Mutating an antibody Fv against a DUF2513 domain-containing protein

The target is a DUF2513 domain-containing protein from Coriobacteriia: MKRDLDLVRAILITAENADGPIGDAVLAAIEPNARKAAYHLELMQAHGLIRADVKYDGLNRTPCMMELTSVTWEGYDYLDAIRSPKVWEKAKASMLGALGEVSLSLAKETSLMVARRLIEQQLS

The starting Fv, with VH and VL each numbered sequentially: VH: QVQLQESGGGLVNLGGSMTLSCVASGFTSNKYLMSWVRQTPEKTLELVAAIDPILDKIYYPDTLKGRVTISRDNAKKTLYLQMSSLNFEDTALYYCARHDIYRFDEVYWGQGTTVTVSS VL: DIELTQSPPSLPVSLGDQVSISCRSSQSLRVSNNVNLLHWYLQKPGQSPKLVIYKASDRASGVPDRFSGSGSGTDFTLKISRVAAEDLGLYFCSQILKQPTTFGSGTKLEIK

All structures here are computed, as is every verdict on whether a mutation strengthens, weakens or preserves binding; nothing is measured.

Trial 1. VL K98, in CDR-L3, rests against target P32. A quick check on VL K98->Y: is the prediction a gain, a loss or a wash? Result: a gain, and this becomes the working design. The tyrosine keeps the contact, and neighboring VL L97 now meets target A28 and P32. An aromatic face probably suits the proline ring better than a flexible, charged chain does.

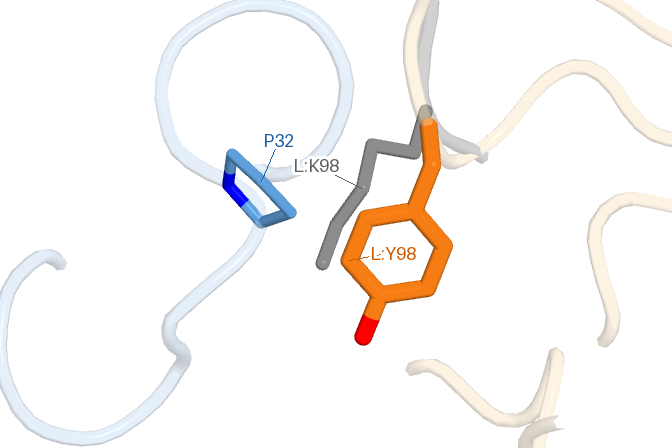
VL K98->Y beside target P32, with the old side chain gray, the new one orange and target residues blue. Only one of the repeated predictions is pictured each time, with dashes for its possible hydrogen bonds; only those that persist from model to model count as bonds in the text.

Trial 2. VH Y102, in CDR-H3, hydrogen-bonds to the backbone of target T14 and lies against T14, N17, A18, I22 and V26. In CDR-L1, VL S32 hydrogen-bonds to target D24, and VL V35 touches target A25. Should VH Y102->K / VL S32->K / VL V35->Y go forward? Result: no; predicted binding falls sharply, and the Fv cannot be placed reliably. Losing the tyrosine's broad contact is a plausible cause, but the mutations are not separated.

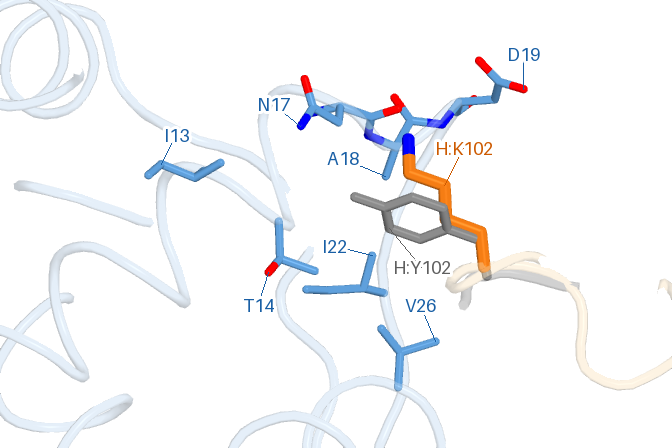
VH Y102->K, overlaid on the working design's pose, near target T14, N17, A18, I22 and V26.

Trial 3. VH I54, in CDR-H2, sits against target I13 and T14. How does VH I54->E stack up against the working design on predicted binding? Result: far behind, with no dependable binding mode. A carboxylate is probably costly to bury against this largely nonpolar stretch of helix.

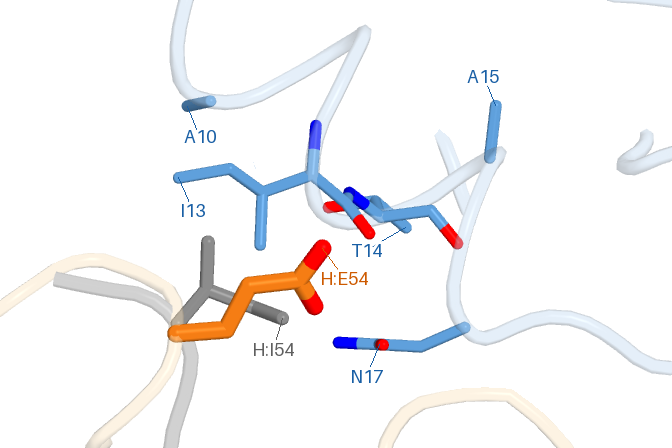
VH I54->E, overlaid on the working design's pose, near target I13 and T14.

Trial 4. Next door, VH L55 leans on target A10. Is VH L55->G a computed gain, loss or wash? Result: a large loss, and the placement becomes uncertain. Glycine removes the hydrophobic side chain and may also loosen the loop.

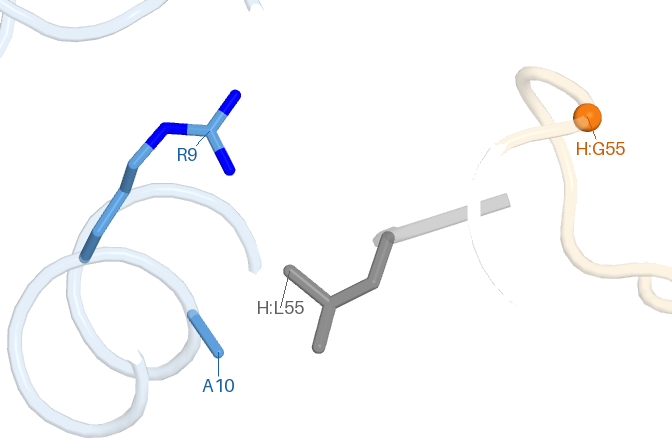
VH L55->G, overlaid on the working design's pose, near target R9 and A10.

Trial 5. VH F104, in CDR-H3, covers target A25 and V26. Should VH F104->I enter affinity maturation? Result: no; it is predicted to weaken binding. Isoleucine only grazes A25, and VL L97 loses target A28. Being hydrophobic seems insufficient here without the ring's reach and breadth.

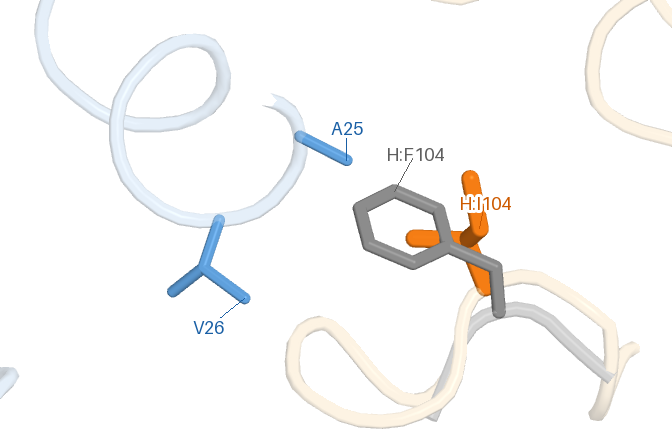
VH F104->I beside target A25 and V26.

Trial 6. VH K31, in CDR-H1, forms a salt bridge with target D19, VH F104 covers target A25 and V26, and VL N33 brushes target C64. Where does VH K31->F / VH F104->N / VL N33->F stand against the working design? Result: far behind on predicted binding, with no trustworthy arrangement of the complex. Giving up a charge pair and a hydrophobic contact could both hurt, though this trial cannot divide the blame.

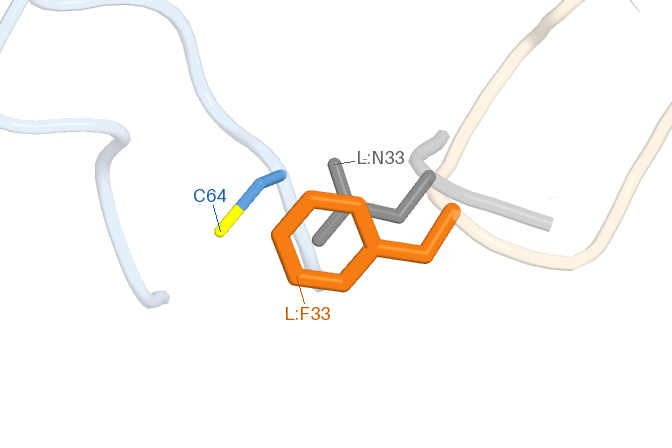
VL N33->F beside target C64.

Trial 7. VL S32 sits against target D24 and hydrogen-bonds to it. Gain, loss or wash for VL S32->N? Result: a predicted loss. Asparagine keeps the hydrogen bond and the contact, and VH N30 even settles against target N17. The contacts do not explain the drop.

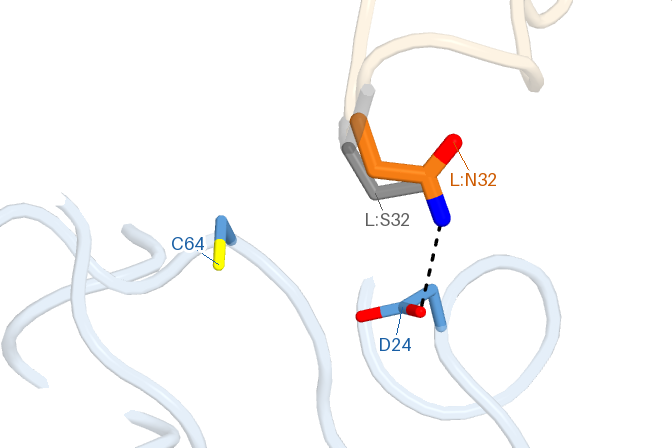
VL S32->N near target D24 and C64.

Trial 8. VL V31, in CDR-L1, nestles against target D24 and A28. Is VL V31->K worth carrying forward? Result: no; modelled binding is much weaker and the docking is uncertain. Although an aspartate is nearby, a long, charged chain probably fits poorly where compact valine meets the helix.

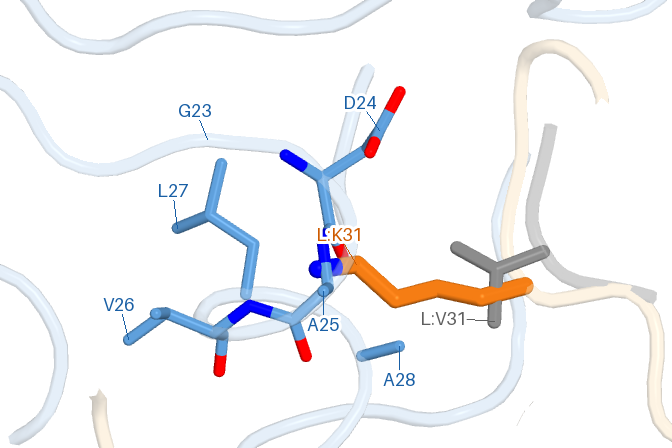
VL V31->K, overlaid on the working design's pose, near target D24, A25 and A28.

Trial 9. Return to VH I54, against target I13 and T14. How does VH I54->F compare with the working design? Result: it is predicted to bind far less well, and no reliable complex emerges. The ring is nonpolar, but perhaps too wide and rigid for this spot.

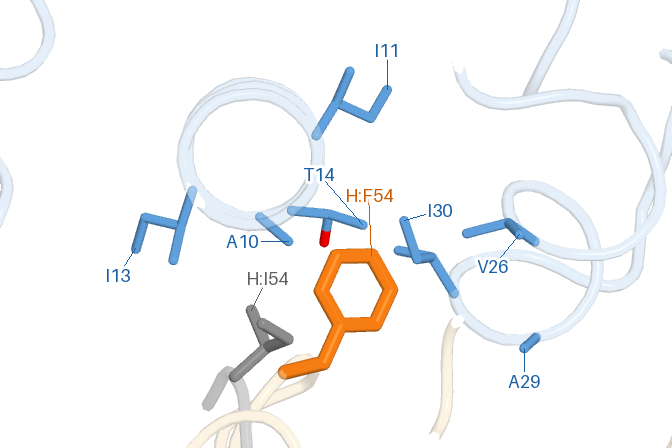
VH I54->F, overlaid on the working design's pose, near target A10, I13 and T14.

Trial 10. VH N30 skims target N17, VL N33 brushes target C64, and VL V35 rests on target A25. Is VH N30->Y / VL N33->T / VL V35->K a gain, a loss or a wash? Result: a computed loss. VL K35 forms a salt bridge with target D24, but VL V31 loses its contact with that residue. VH Y30 finds no lasting partner, and VL T33 still only brushes C64. A new charge pair does not guarantee improvement, though no single mutation can be blamed.

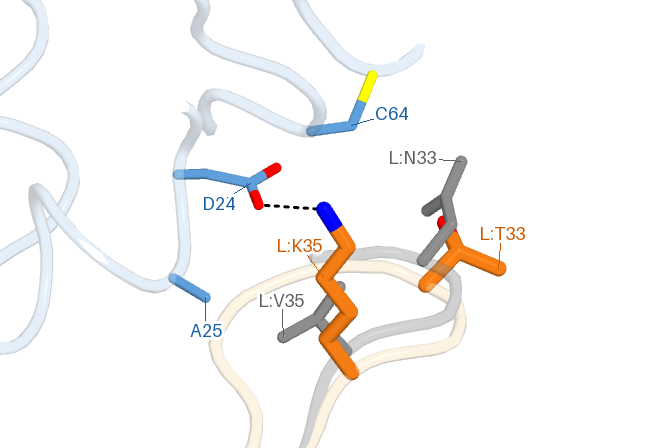
VL V35->K and VL N33->T near target D24, A25 and C64.

Trial 11. VH I54 still lies against target I13 and T14. Should VH I54->A be adopted? Result: no; expected binding drops steeply. Alanine scarcely reaches I13 and loses T14, so it is probably too short to fill the space.

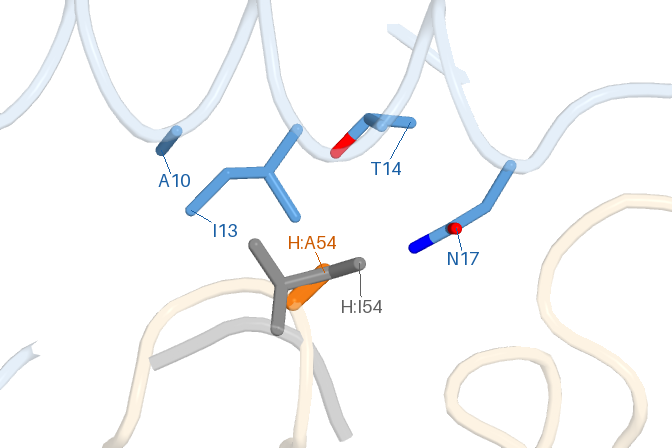
VH I54->A near target A10, I13, T14 and N17.

Trial 12. VH I54 contacts target I13 and T14, while VH I101 only skims target V26 and VL N33 only skims target C64. How does VH I54->M / VH I101->V / VL N33->H measure up? Result: ahead on predicted binding, and all three mutations join the working design. VH M54 holds I13 and T14 and extends to target N17. VL H33 makes a backbone-to-backbone hydrogen bond with C64, while VH V101 stays marginal. VH D56 now meets target P85, and VH Y102 adds a hydrogen bond to the backbone of target A18. The Fv seems to seat more closely, but this trial alone credits no single mutation.

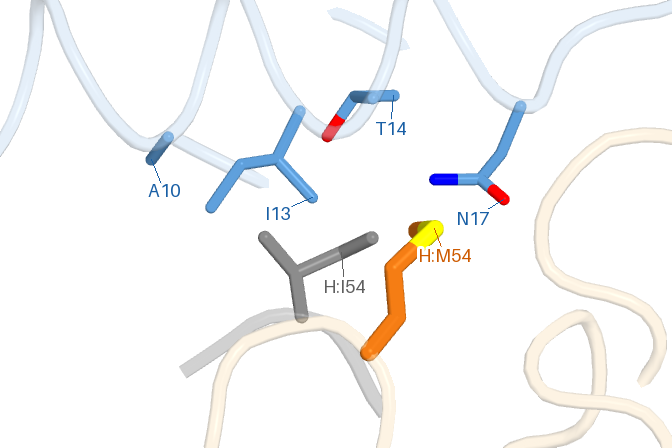
VH I54->M near target A10, I13, T14 and N17.

Trial 13. VH M54 spans target I13, T14 and N17. Is the reversion VH M54->I a gain, a loss or a wash? Result: a predicted loss, so methionine stays. Isoleucine keeps I13 and T14 but gives up N17. The contact of VH D56 with target P85 and the bond from VH Y102 to target A18 also go, although VL L37 moves against target A25. This isolates a contribution from methionine, whose long, flexible chain probably follows the helix better.

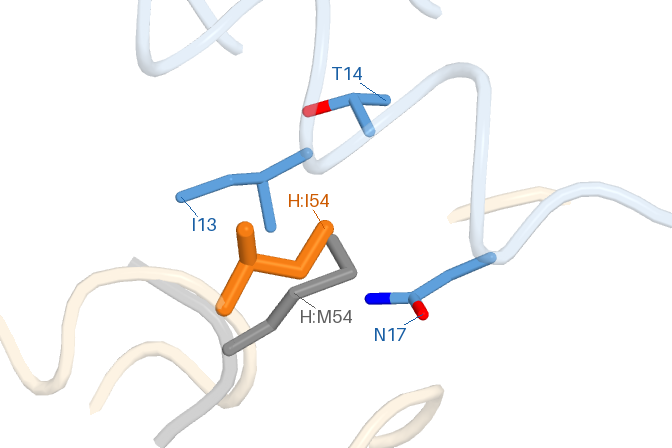
VH M54->I beside target I13, T14 and N17.

Trial 14. VL L97, in CDR-L3, lies against target A28 and P32. Should VL L97->I go into the next round? Result: no; computed binding is far poorer, and the Fv has no well-defined position. The two residues are isomers, so shape is the likely issue: branching nearer the backbone may spoil the fit.

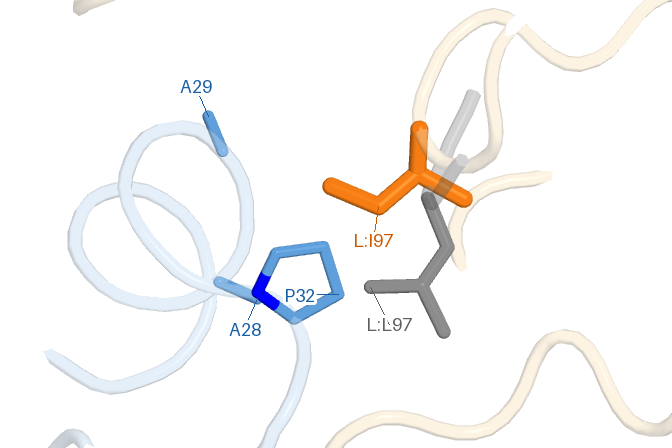
VL L97->I near target A28, A29 and P32.

Trial 15. VL L37, in CDR-L1, makes only glancing contact with target A25 and A28. Where does VL L37->V land relative to the working design? Result: far behind in the prediction. Valine still grazes A25, but VL V35 loses that residue, and VH Y102 loses its hydrogen bond to target A18. Leucine may support the surrounding loops more than its light contact suggests.

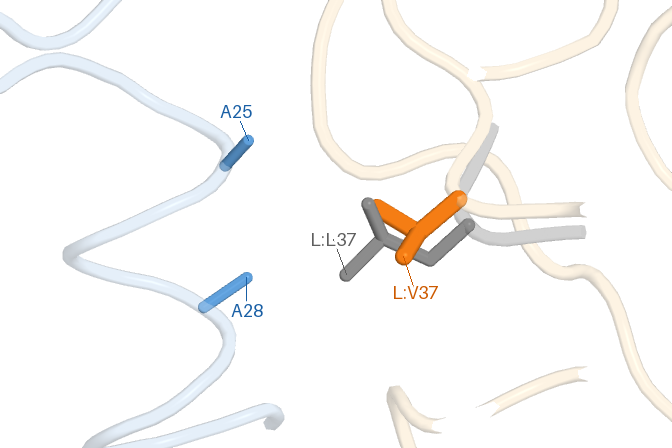
VL L37->V near target A25 and A28.

Trial 16. VH K31 pairs with target D19. VH Y102 hydrogen-bonds to the backbone of target T14 and A18 and also touches N17, I22 and V26, while VH R103 has no consistent target partner. Gain, loss or wash for VH K31->R / VH Y102->I / VH R103->P? Result: a large predicted loss, with no credible binding mode. Isoleucine lacks tyrosine's hydroxyl and proline may reshape CDR-H3, but the effects of the three mutations remain entangled.

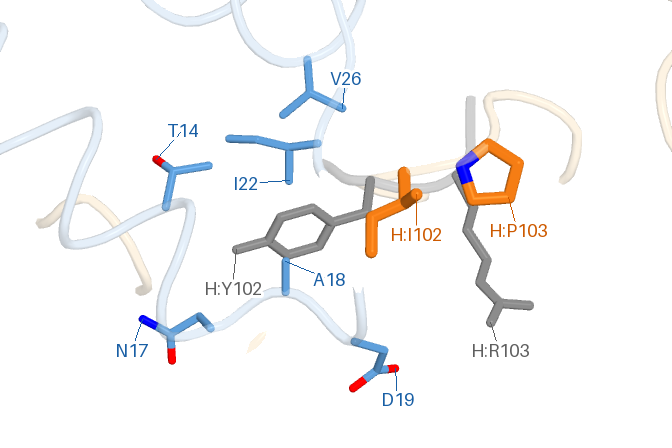
VH Y102->I and VH R103->P, overlaid on the working design's pose, near target T14, N17, A18, I22 and V26.

Trial 17. VH K31 retains its salt bridge with target D19. Should VH K31->F, on its own, be kept? Result: no; predicted binding is much worse, and the complex is poorly defined. Phenylalanine cannot pair with the carboxylate, which probably matters and may also account for some of the loss in trial 6.

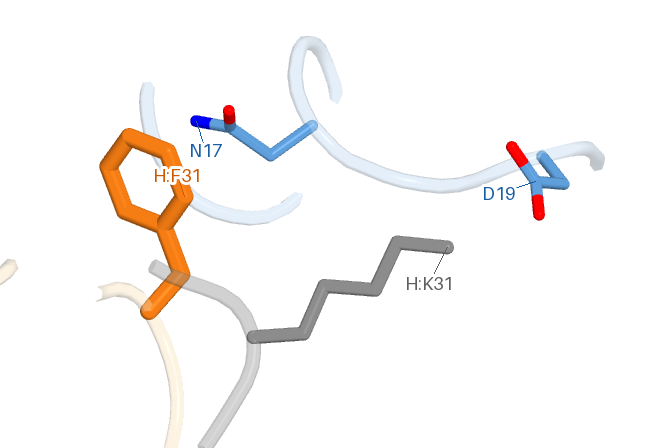
VH K31->F, overlaid on the working design's pose, near target N17 and D19.

The best design is the one from trial 12, carrying VH I54->M / VH I101->V / VL N33->H / VL K98->Y. It is predicted to bind far better than the starting Fv, although confidence in its modelled interface is only moderate.

Its sequence: VH: QVQLQESGGGLVNLGGSMTLSCVASGFTSNKYLMSWVRQTPEKTLELVAAIDPMLDKIYYPDTLKGRVTISRDNAKKTLYLQMSSLNFEDTALYYCARHDVYRFDEVYWGQGTTVTVSS VL: DIELTQSPPSLPVSLGDQVSISCRSSQSLRVSHNVNLLHWYLQKPGQSPKLVIYKASDRASGVPDRFSGSGSGTDFTLKISRVAAEDLGLYFCSQILYQPTTFGSGTKLEIK

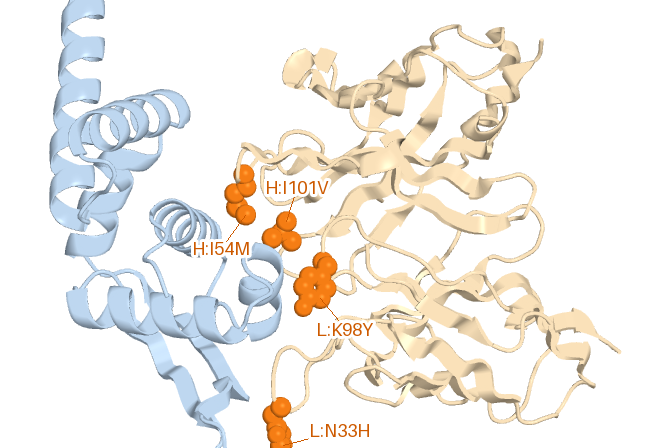
The final complex, with the target pale blue, the Fv pale orange and side chains that differ from the start as orange spheres.

What, then, does this target want from a binder? Along the target helix from A10 to N17, the predictions favor nonpolar side chains of the right shape: leucine at VH 55 and methionine at VH 54, where isoleucine comes second and alanine, phenylalanine and glutamate fare badly. Target D19 is well served by lysine at VH 31. VH Y102 makes the broadest contact, with a ring for packing and hydrogen bonds to the target backbone, though it is only ever replaced alongside other mutations.

Across target D24 to P32, the predictions favor aromatic rings at VH 104 and VL 98, compact valine at VL 31, serine at VL 32 for the hydrogen bond to D24, and leucine at VL 37 and VL 97. VL V35 against target A25, VL H33 at target C64 and VH D56 at target P85 complete the interface, but their individual worth is untested.

The predictions argue against putting charge into the nonpolar contacts, trimming the side chains that fill them, or giving up the salt bridge to target D19. They also warn against assuming that a conservative swap is harmless, since even leucine to isoleucine can carry a large computed cost.